Engineer: The target is a cadherin-like beta sandwich domain-containing protein from Chloroflexota.

Target sequence: MAQIWGPSSGRPVPRLLASLLCEDAATSSGLADGRVTLQRVFFDLYADAFPAGFDRLTVVNFWAAGEASGRAAVPAHRVTVRIVAPDGAEVARGEAELAFPAGAVTVVQVVYFPGLVLPEPGRCTVEVSLDDAAVHTYTLHVTGLAEEEVGDESR

Starting minibinder: RSYLYHPYIGGSNIRASRLSEDDAEAIKEMFEENGMPVKISEDDDAVVFYHEDEPFLTIEKDDKEI

Backbone model:
């Protein structure tokens, strides 16, 4: 039923369930199960000097189809992931297509950022956009090890 | 310090934080806040996330430290 009867906005819109940062992502060997395995999920990065290079930043987005009716394949969407430095400069941008095969209710999307350079410590913003509209933002915390690590033995 | 995977590149060493038990629960809450109920199962090697008894996400624990 979910097919669109009327106005221009009748198509389903995917919903972002979660966006995670990790060093790597792999699908399981079981094709039918749609599983993903993430290596080292993190919320913070630490560096001893800046600018800092990090080649293993991976963004993993979990999307739900806009409707659960088992619709026929929907048009593909464009997803953009931007990483923004504390001063507001865009330090990375990745794009990926988002499409739901017929019958799929969720899709996992992996976006790699090789060669990322973090110019300074602070709160970086990760912005996820669907078809040029921001749908989620969150913080990647970047901490300098030389700044205030006095007395830190292990946390 | 734990520099698990990077030789020195460009004048800095960088490392990621390790996933804690609180972090696994926070990830579960992300899914639940967006309408997807999740249960987690954790052992020494990984955290596995389930929806309706089906695993969909495994987060491998790094380096096997205690």
């Amino acid at each position: 039923m979910a097919q669109i009867w009327g106005p221009s906005s009748g198509r389903p819109v995917p919903r972002l369930l979660a966006s995670l940062l990790c060093e790597d992502a792999a699908t399981s060997s079981g094709l039918a199960d749609g599983r993903v395995t993430l290596q080292r999920v993190f919320f913070d990065l630490y560096a001893d000097a800046f600018p800092a290079g990090f080649d293993r930043l991976t963004v993993v987005n979990f999307w739900a189809a806009g409707e659960a009716s088992g619709r026929a394949a929907v048009p593909a969407h464009r997803v953009t992931v931007r990483i923004v430095a504390p001063d507001g400069a865009e330090v990375a941008r990745g794009e990926a297509e988002l499409a739901f095969p017929a019958g799929a209710v969720t899709v996992v999307q992996v976006v790699y950022f090789p060669g990322l350079v973090l110019p300074e410590p602070g709160r970086c913003t990760v912005e996820v956009s669907l078809d040029d509209a921001a749908v989620h933002t969150y913080t990647l915390h970047v901490t300098g090890l030389a700044e205030e690590e006095v007395g830190d033995e292990s946390r | 310090r734990s520099y698990l995977y990077h030789p020195y590149i460009g004048g800095s060493n960088i490392r990621a934080s390790r996933l804690s038990e609180d972090d696994a629960e926070a990830i579960k809450e992300m899914f639940e806040e967006n309408g997807m109920p999740v249960k987690i199962s954790e052992d020494d090697d990984a955290v596995v996330f389930y929806h309706e008894d089906e695993p969909f996400l495994t987060i491998e624990k790094d380096d096997k430290e205690i």

Analyst: All structures and effects on binding here are computed predictions, not measurements.

Engineer: What happens when the binder takes p.Asn13Ser, p.Ile14Tyr, p.Phe56Tyr and p.Asp62Glu?

Analyst: Predicted affinity is essentially unchanged, so the starting design remains the running best. Ser13 keeps the hydrogen bonds to target Asp48, and Tyr56 still meets target Phe62. In the first strand, Tyr14 loses target Leu45 and Ala52, while loop residue Glu62 gives up the salt bridge to target Arg40, suggesting that bridge is dispensable.

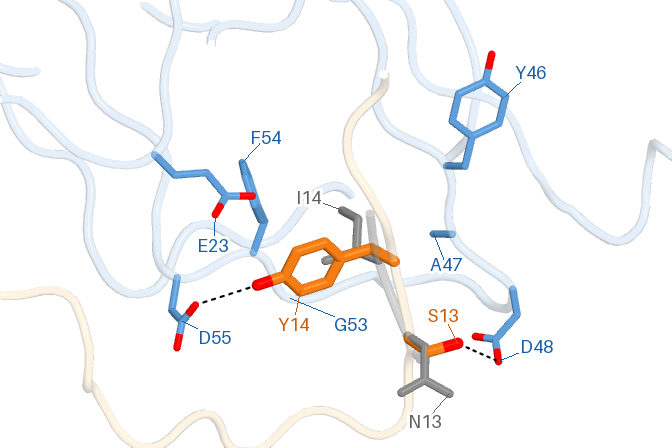
Mutations p.Ile14Tyr and p.Asn13Ser, old side chains gray and new ones orange, with target Ala47, Asp48 and Phe54 in blue. Dashes in these pictures mark polar contacts in a single prediction; only those that persist from model to model count as bonds in the text.

Engineer: And p.Ser12Asp, p.Ile14Val, p.Asp23Gln and p.Val48Ile?

Analyst: They rank level with the start and are dropped. The binder repositions, and loop residue Asp12 leaves target Ala52. The smaller Val14 still reaches target Leu45 and Phe54, helical Gln23 still touches target Phe43, and Ile48 stays outside the interface.

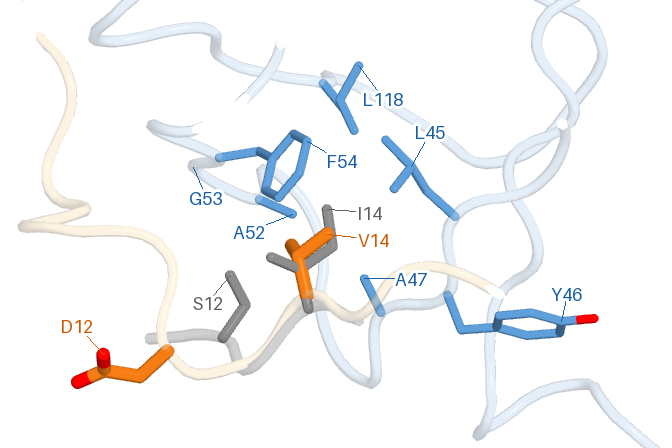
Mutations p.Ile14Val and p.Ser12Asp near target Leu45, Ala52 and Phe54.

Engineer: The next trial combines p.Leu4Gln, p.Tyr5Phe, p.Ile14Leu and p.Ala16Thr.

Analyst: Predicted binding holds steady, and nothing is kept. Ala16 touched only target Phe42; Thr16 adds Leu45, Phe54 and a hydrogen bond to Glu23 on the target. Phe5 reaches target Gly115, and Leu14 keeps most of its neighbours. Extra contacts evidently need not improve a design.

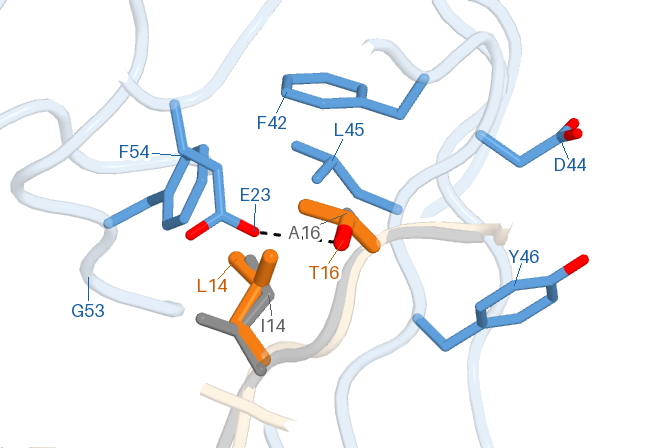
Mutations p.Ile14Leu and p.Ala16Thr near target Glu23, Phe42 and Leu45.

Engineer: What about p.Leu4Gln with p.Leu57Tyr and p.Thr58Val?

Analyst: That is a large predicted loss, with no reliable placement of the binder. In its fourth strand, Leu57 sat against target Leu38 and Phe62, while Thr58 paired backbones with target Val36 and Leu38. Since p.Leu4Gln was tolerated before, suspicion falls on the strand, where tyrosine may crowd a hydrophobic site.

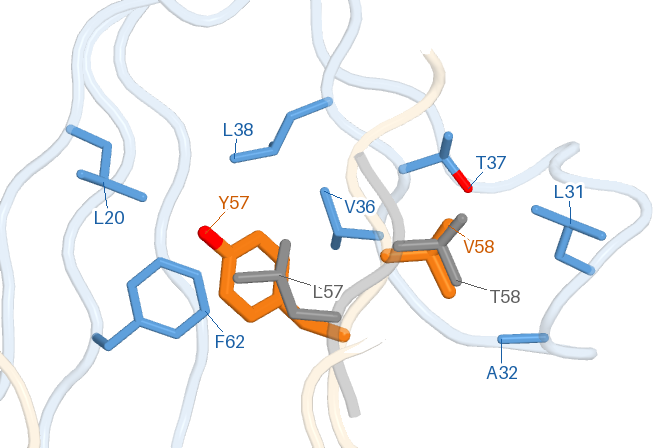
Mutations p.Leu57Tyr and p.Thr58Val near target Val36, Leu38 and Phe62.

Engineer: How do p.Phe31Ser, p.Asn34His and p.Glu60Val fare?

Analyst: Predicted affinity decreases sharply, and the binding arrangement becomes uncertain. On the binder's second helix, Phe31 covered target Leu17, Ala18 and Phe62, and Asn34 hydrogen-bonded to the target Leu17 backbone. Serine cannot cover that hydrophobic patch, and histidine may miss the bond. Strand residue Glu60 also touched target Thr37, so the blame cannot be isolated.

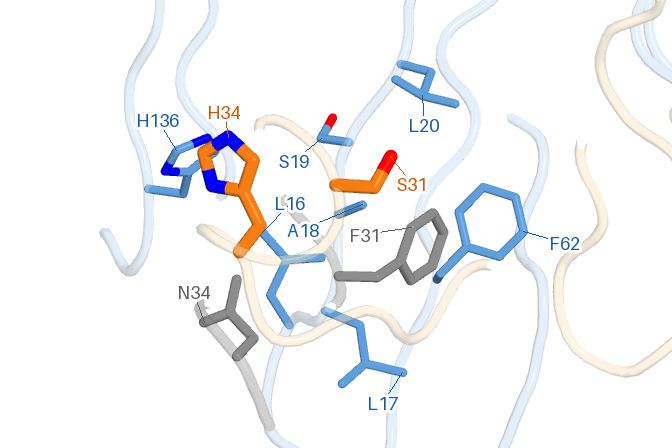
Mutations p.Asn34His and p.Phe31Ser, overlaid on the earlier pose, near target Leu17, Ala18 and Phe62.

Engineer: Next are p.Gly10Ala, p.Ile14Met, p.Arg18Gln and p.Phe31Ile.

Analyst: This variant ranks lower. Positions 10 and 18, both in loops, make little or no contact. Met14 adds target Leu118, but Ile31 no longer reaches target Phe62, and the binder shifts. Hydrophobicity alone may not replace the ring's reach.

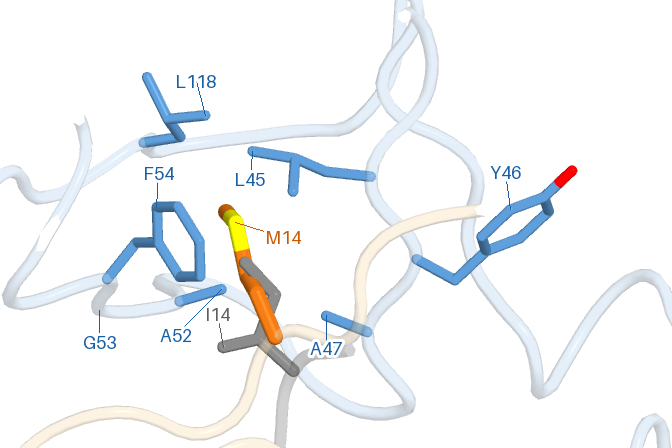
Mutation p.Ile14Met near target Leu45, Phe54 and Leu118.

Engineer: And p.Tyr3Ile, p.Tyr5Phe and p.Phe31Tyr?

Analyst: The binder is predicted to bind far more weakly. Tyr31 keeps phenylalanine's three partners, and Phe5 in the first helix gains target Phe54, but the binder moves and its Ile14 loses target Leu45. The contacts explain little; perhaps the hydroxyl at 31 suits its nonpolar surroundings poorly.

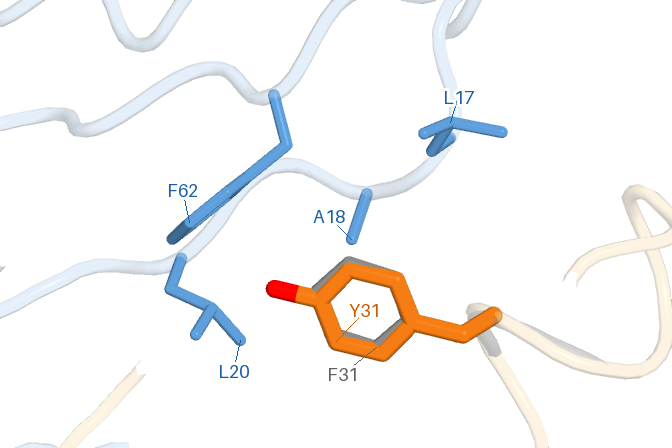
Mutation p.Phe31Tyr near target Leu17, Ala18 and Phe62.

Engineer: What comes of p.Tyr3Asp, p.Ile9Lys, p.Arg15Pro and p.Phe31His?

Analyst: A steep predicted loss follows, leaving no dependable complex. Binder Arg15 paired backbones with target Tyr46, and proline lacks the amide hydrogen that strand pairing uses. Histidine also brings polarity to the Phe31 site. Either could matter more than the changes at peripheral positions 3 and 9.

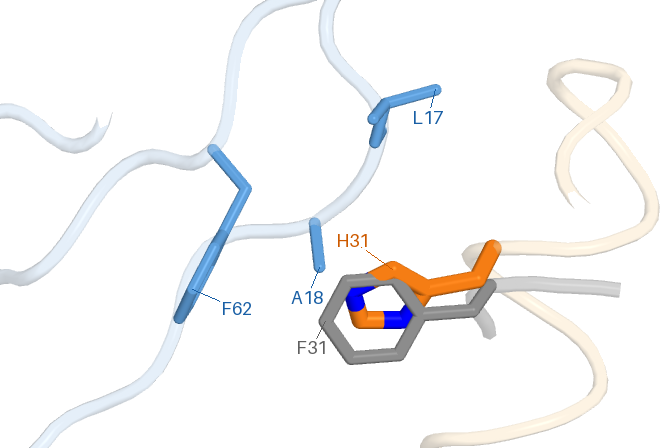
Mutation p.Phe31His near target Leu17, Ala18 and Phe62.

Engineer: Now take p.Pro7Phe, p.Gly10Asn and p.Asp23Gln.

Analyst: Predicted affinity increases, making this the running best. Pro7, in the first helix, had no lasting contact; as the binder resettles, Phe7 lies against target Glu23, Arg40, Phe42 and Phe54. Asn10 only grazes the target, and Gln23 retains target Phe43. The added aromatic surface is a plausible cause, though no trial isolates it.

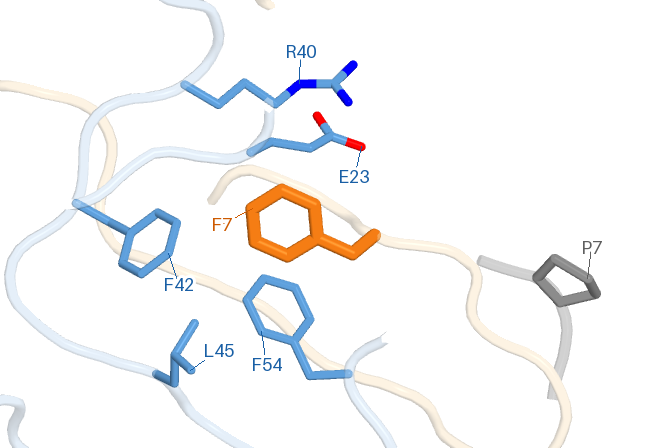
Mutation p.Pro7Phe, with the old binder overlaid on the new pose, near target Glu23, Arg40, Phe42 and Phe54.

Engineer: On that background, what do p.Arg1Tyr, p.Gln23Asp and p.Thr58Tyr do?

Analyst: The ranking hardly moves, and they are dropped. Tyr1 stays clear, Asp23 touches target Phe43 as glutamine did, and Tyr58 preserves the backbone bonds to target Val36 and Leu38. Those bonds seem to matter more here than threonine's side chain.

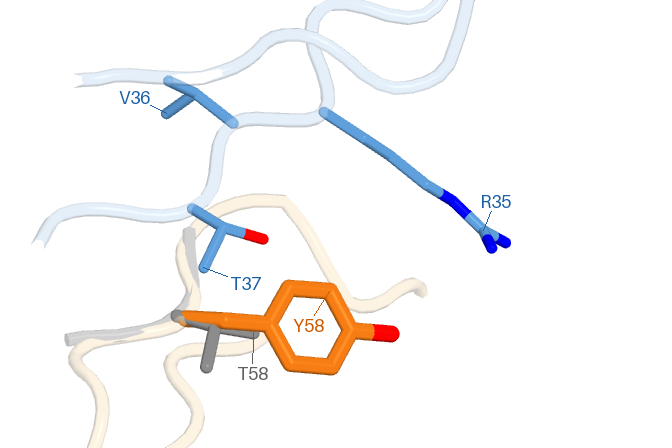
Mutation p.Thr58Tyr near target Arg35, Val36 and Thr37.

Engineer: How about p.Ser17Leu, p.Leu19Lys, p.Gln23Tyr and p.Ile27Tyr?

Analyst: They give a predicted loss. In the loop, Leu17 trades serine's side-chain bond to target Asp44 for backbone pairing and contact with target Tyr46. Lys19 meets target Asp44 instead of brushing Val41 and Phe43. Both helix tyrosines keep their partners, but their bulk may drive the accompanying shift.

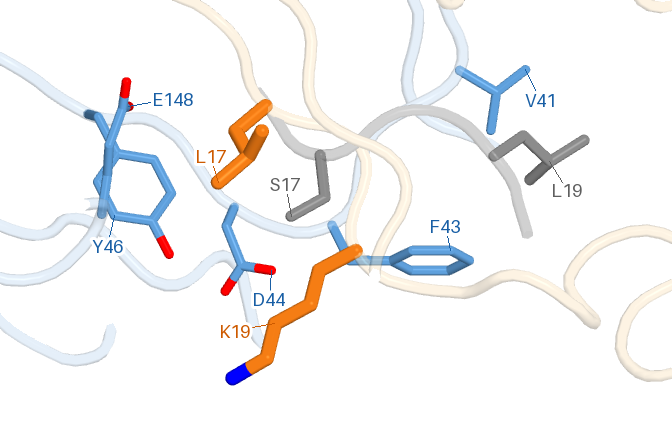
Mutations p.Ser17Leu and p.Leu19Lys near target Phe43, Asp44 and Tyr46.

Engineer: And p.Arg1Ser, p.Leu4Asp, p.Arg15Tyr and p.Ser17Gly?

Analyst: Neither a gain nor a loss is predicted, so the running best stands. Tyr15 forfeits a salt bridge to target Glu149 but keeps the backbone pairing with target Tyr46. Asp4 leaves that tyrosine, and Gly17 loses its bonds to target Asp44. These lost contacts appear expendable.

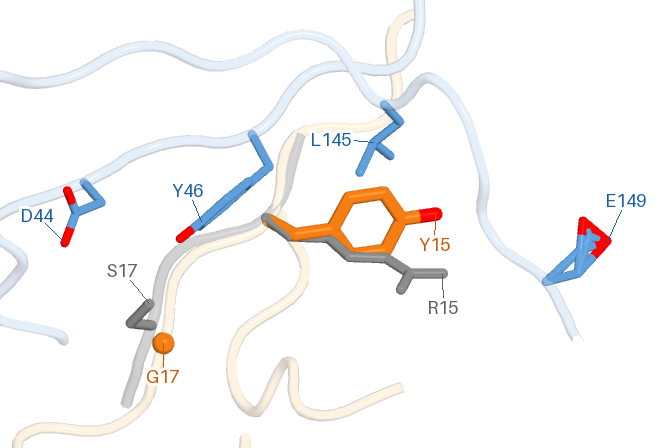
Mutations p.Arg15Tyr and p.Ser17Gly near target Asp44, Tyr46 and Glu149.

Engineer: What follows from p.Ile14Val, p.Ser17Gly, p.Met30Gln and p.Glu60Tyr?

Analyst: This design is predicted to bind more tightly and becomes the running best. Helical Met30 only touched target Ala18; Gln30's amide adds hydrogen bonds to target His136 and the Ser19 backbone. Tyr60 loses a bond to target Gln39 but extends strand pairing to target Arg40. Val14 keeps target Leu45 and Phe54, and Gly17 pairs with target Asp44. Those two mutations appeared in neutral trials, hinting that positions 30 and 60 contribute, although the whole binder also moves.

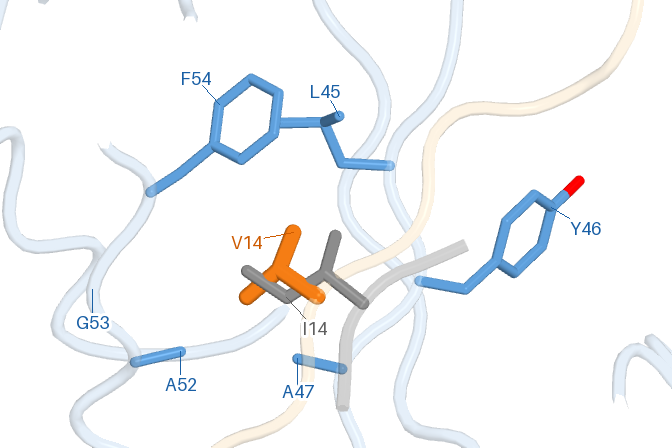
Mutation p.Ile14Val near target Leu45, Ala47 and Phe54.

Engineer: From there, consider p.Phe31Pro, p.Glu54Lys and p.Phe56Met.

Analyst: It ranks far lower, without a trustworthy binding mode. Proline removes the ring at 31 and probably distorts the helix. In the fourth strand, Glu54 only skimmed target Arg35, which lysine might repel, and Phe56 paired backbones with target Val36.

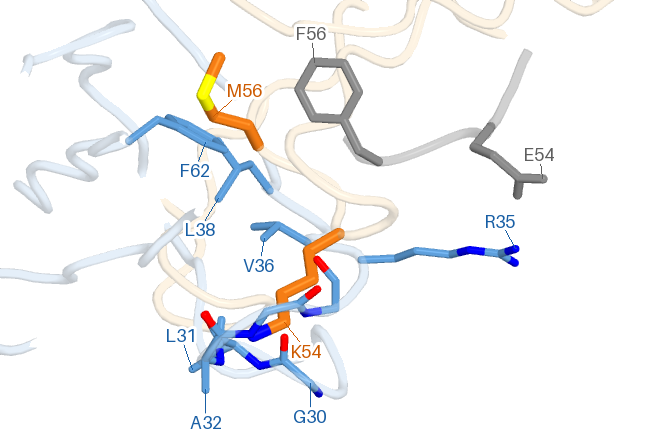
Mutations p.Phe56Met and p.Glu54Lys, overlaid on the earlier pose, near target Arg35 and Val36.

Engineer: What of p.Gln23Val, p.Gln30Phe and p.Tyr60Trp?

Analyst: Predicted affinity decreases greatly. Val23 still touches target Phe43. Phe30 contacts target Leu17, Ala18 and His136 but cannot make glutamine's hydrogen bonds, and Trp60 loses the backbone pairing with target Arg40. Undoing those recently gained bonds may explain the fall.

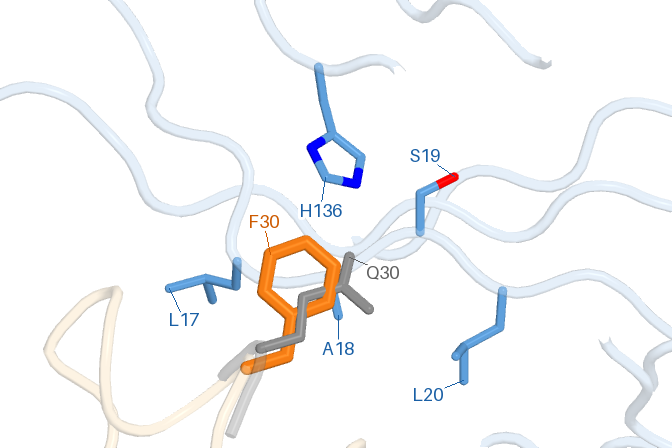
Mutation p.Gln30Phe near target Ala18, Ser19 and His136.

Engineer: Then p.Val14Leu, p.Phe31Tyr and p.Tyr60Val?

Analyst: Weaker binding is predicted. Leu14 swaps target Leu45 for Ala47, and Val60 keeps its strand pairing, though binder Ala16 and Lys61 lose their bonds to target Arg40. Tyr31 again retains its partners in a lower-ranked design, consistent with an unwelcome hydroxyl.

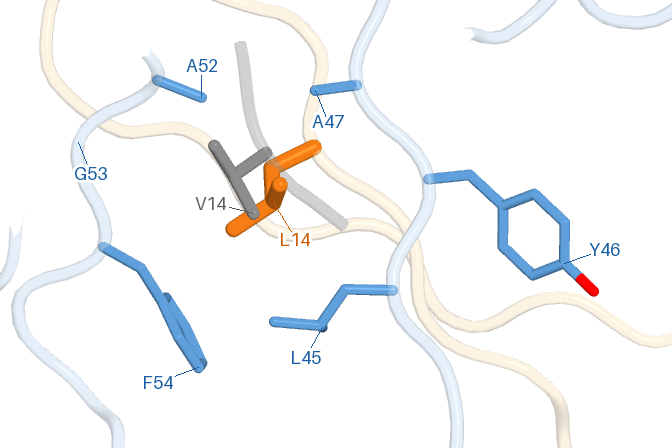
Mutation p.Val14Leu near target Leu45, Ala47 and Phe54.

Engineer: How do p.Phe31Gly, p.Ile59Gln and p.Lys64Arg compare?

Analyst: They bring a large predicted loss, and the binder has no clear placement. Glycine strips away the side chain at 31, while glutamine makes strand position 59 polar where isoleucine met target Leu38 and Val41. Both probably weaken the hydrophobic interface; Lys64 had no lasting contact.

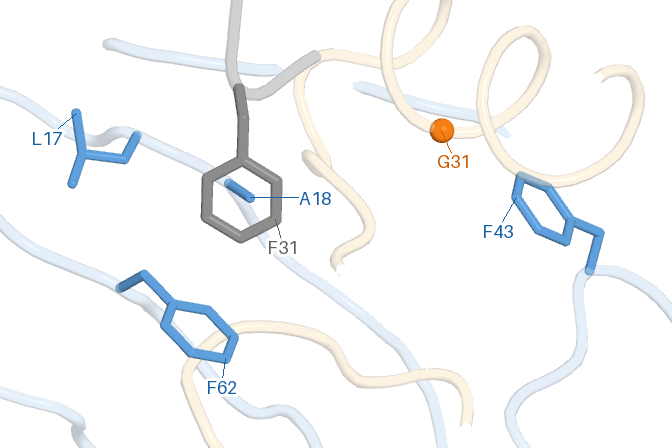
Mutation p.Phe31Gly, overlaid on the earlier pose, near target Leu17, Ala18 and Phe62.

Engineer: And p.Asn13Ser, p.Leu19Glu, p.Phe31Glu and p.Ile59Val?

Analyst: This ranks much lower, with no credible complex. Ser13 was tolerated earlier, and Val59 is a modest trim. The glutamates are likelier causes, putting charge where Leu19 met target Val41 and Phe43 and where Phe31 covered its hydrophobic patch.

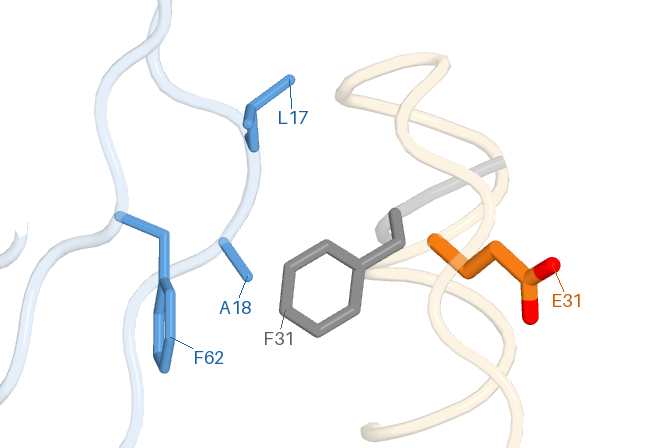
Mutation p.Phe31Glu, overlaid on the earlier pose, near target Leu17, Ala18 and Phe62.

Engineer: What about p.Arg15Ile, p.Glu54Pro and p.Pro55Ser?

Analyst: Predicted affinity decreases steeply, and the binder's position is unresolved. Arg15 paired backbones with target Tyr46, which isoleucine could also do, and Pro55 rested against target Arg35. Moving the proline might distort the fourth strand, but the contacts do not settle the cause.

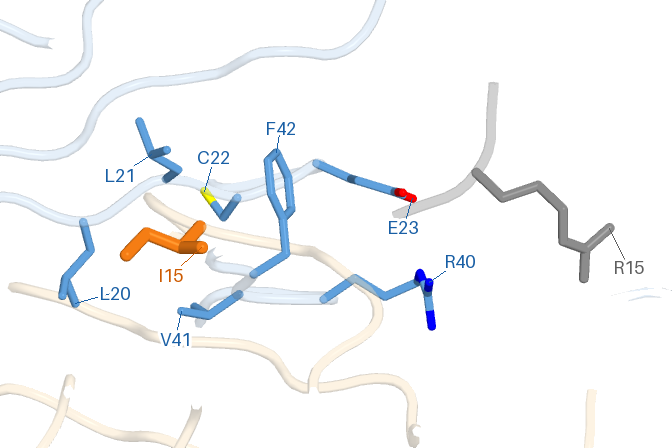
Mutation p.Arg15Ile, overlaid on the earlier pose, with target Glu23, Arg40 and Phe42.

Engineer: Which design is best overall?

Analyst: The one carrying p.Pro7Phe, p.Gly10Asn, p.Ile14Val, p.Ser17Gly, p.Asp23Gln, p.Met30Gln and p.Glu60Tyr. It ranks far above the start, with a confidently predicted interface.

Its sequence: RSYLYHFYINGSNVRAGRLSEDQAEAIKEQFEENGMPVKISEDDDAVVFYHEDEPFLTIYKDDKEI

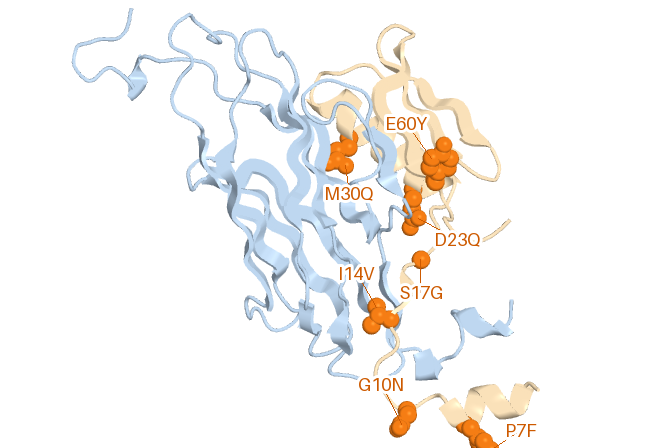
The final complex, target pale blue and binder pale orange, with side chains that differ from the start as orange spheres.

Engineer: So what does this target want from a binder?

Analyst: The predictions favor two stretches of backbone pairing with hydrophobic side chains between them. Binder positions 13, 15 and 17 pair with target Asp48, Tyr46 and Asp44, while 56, 58 and 60 pair with target Val36, Leu38 and Arg40. Several tolerate other side chains, but new prolines in these strands accompany large predicted losses.

Phenylalanine is favored at binder position 31, against target Leu17, Ala18 and Phe62: every replacement ranks lower, though always alongside other mutations. Aliphatic residues suit binder positions 19, 27, 57 and 59, facing target Leu20, Leu38, Val41 and Phe43. Position 14 accepts several hydrophobic residues near target Phe54. Phe7 arrives with a predicted gain but has no steady contact in the final interface, so its role is uncertain.

At the edge, the predictions favor binder Gln30 and Asn34, whose amides bond to target His136 and the backbone of Ser19 and Leu17, and Tyr60 over tryptophan or valine. They disfavor charge, polar groups or lost bulk in the hydrophobic centre, and added contacts that come at the expense of those hydrogen bonds.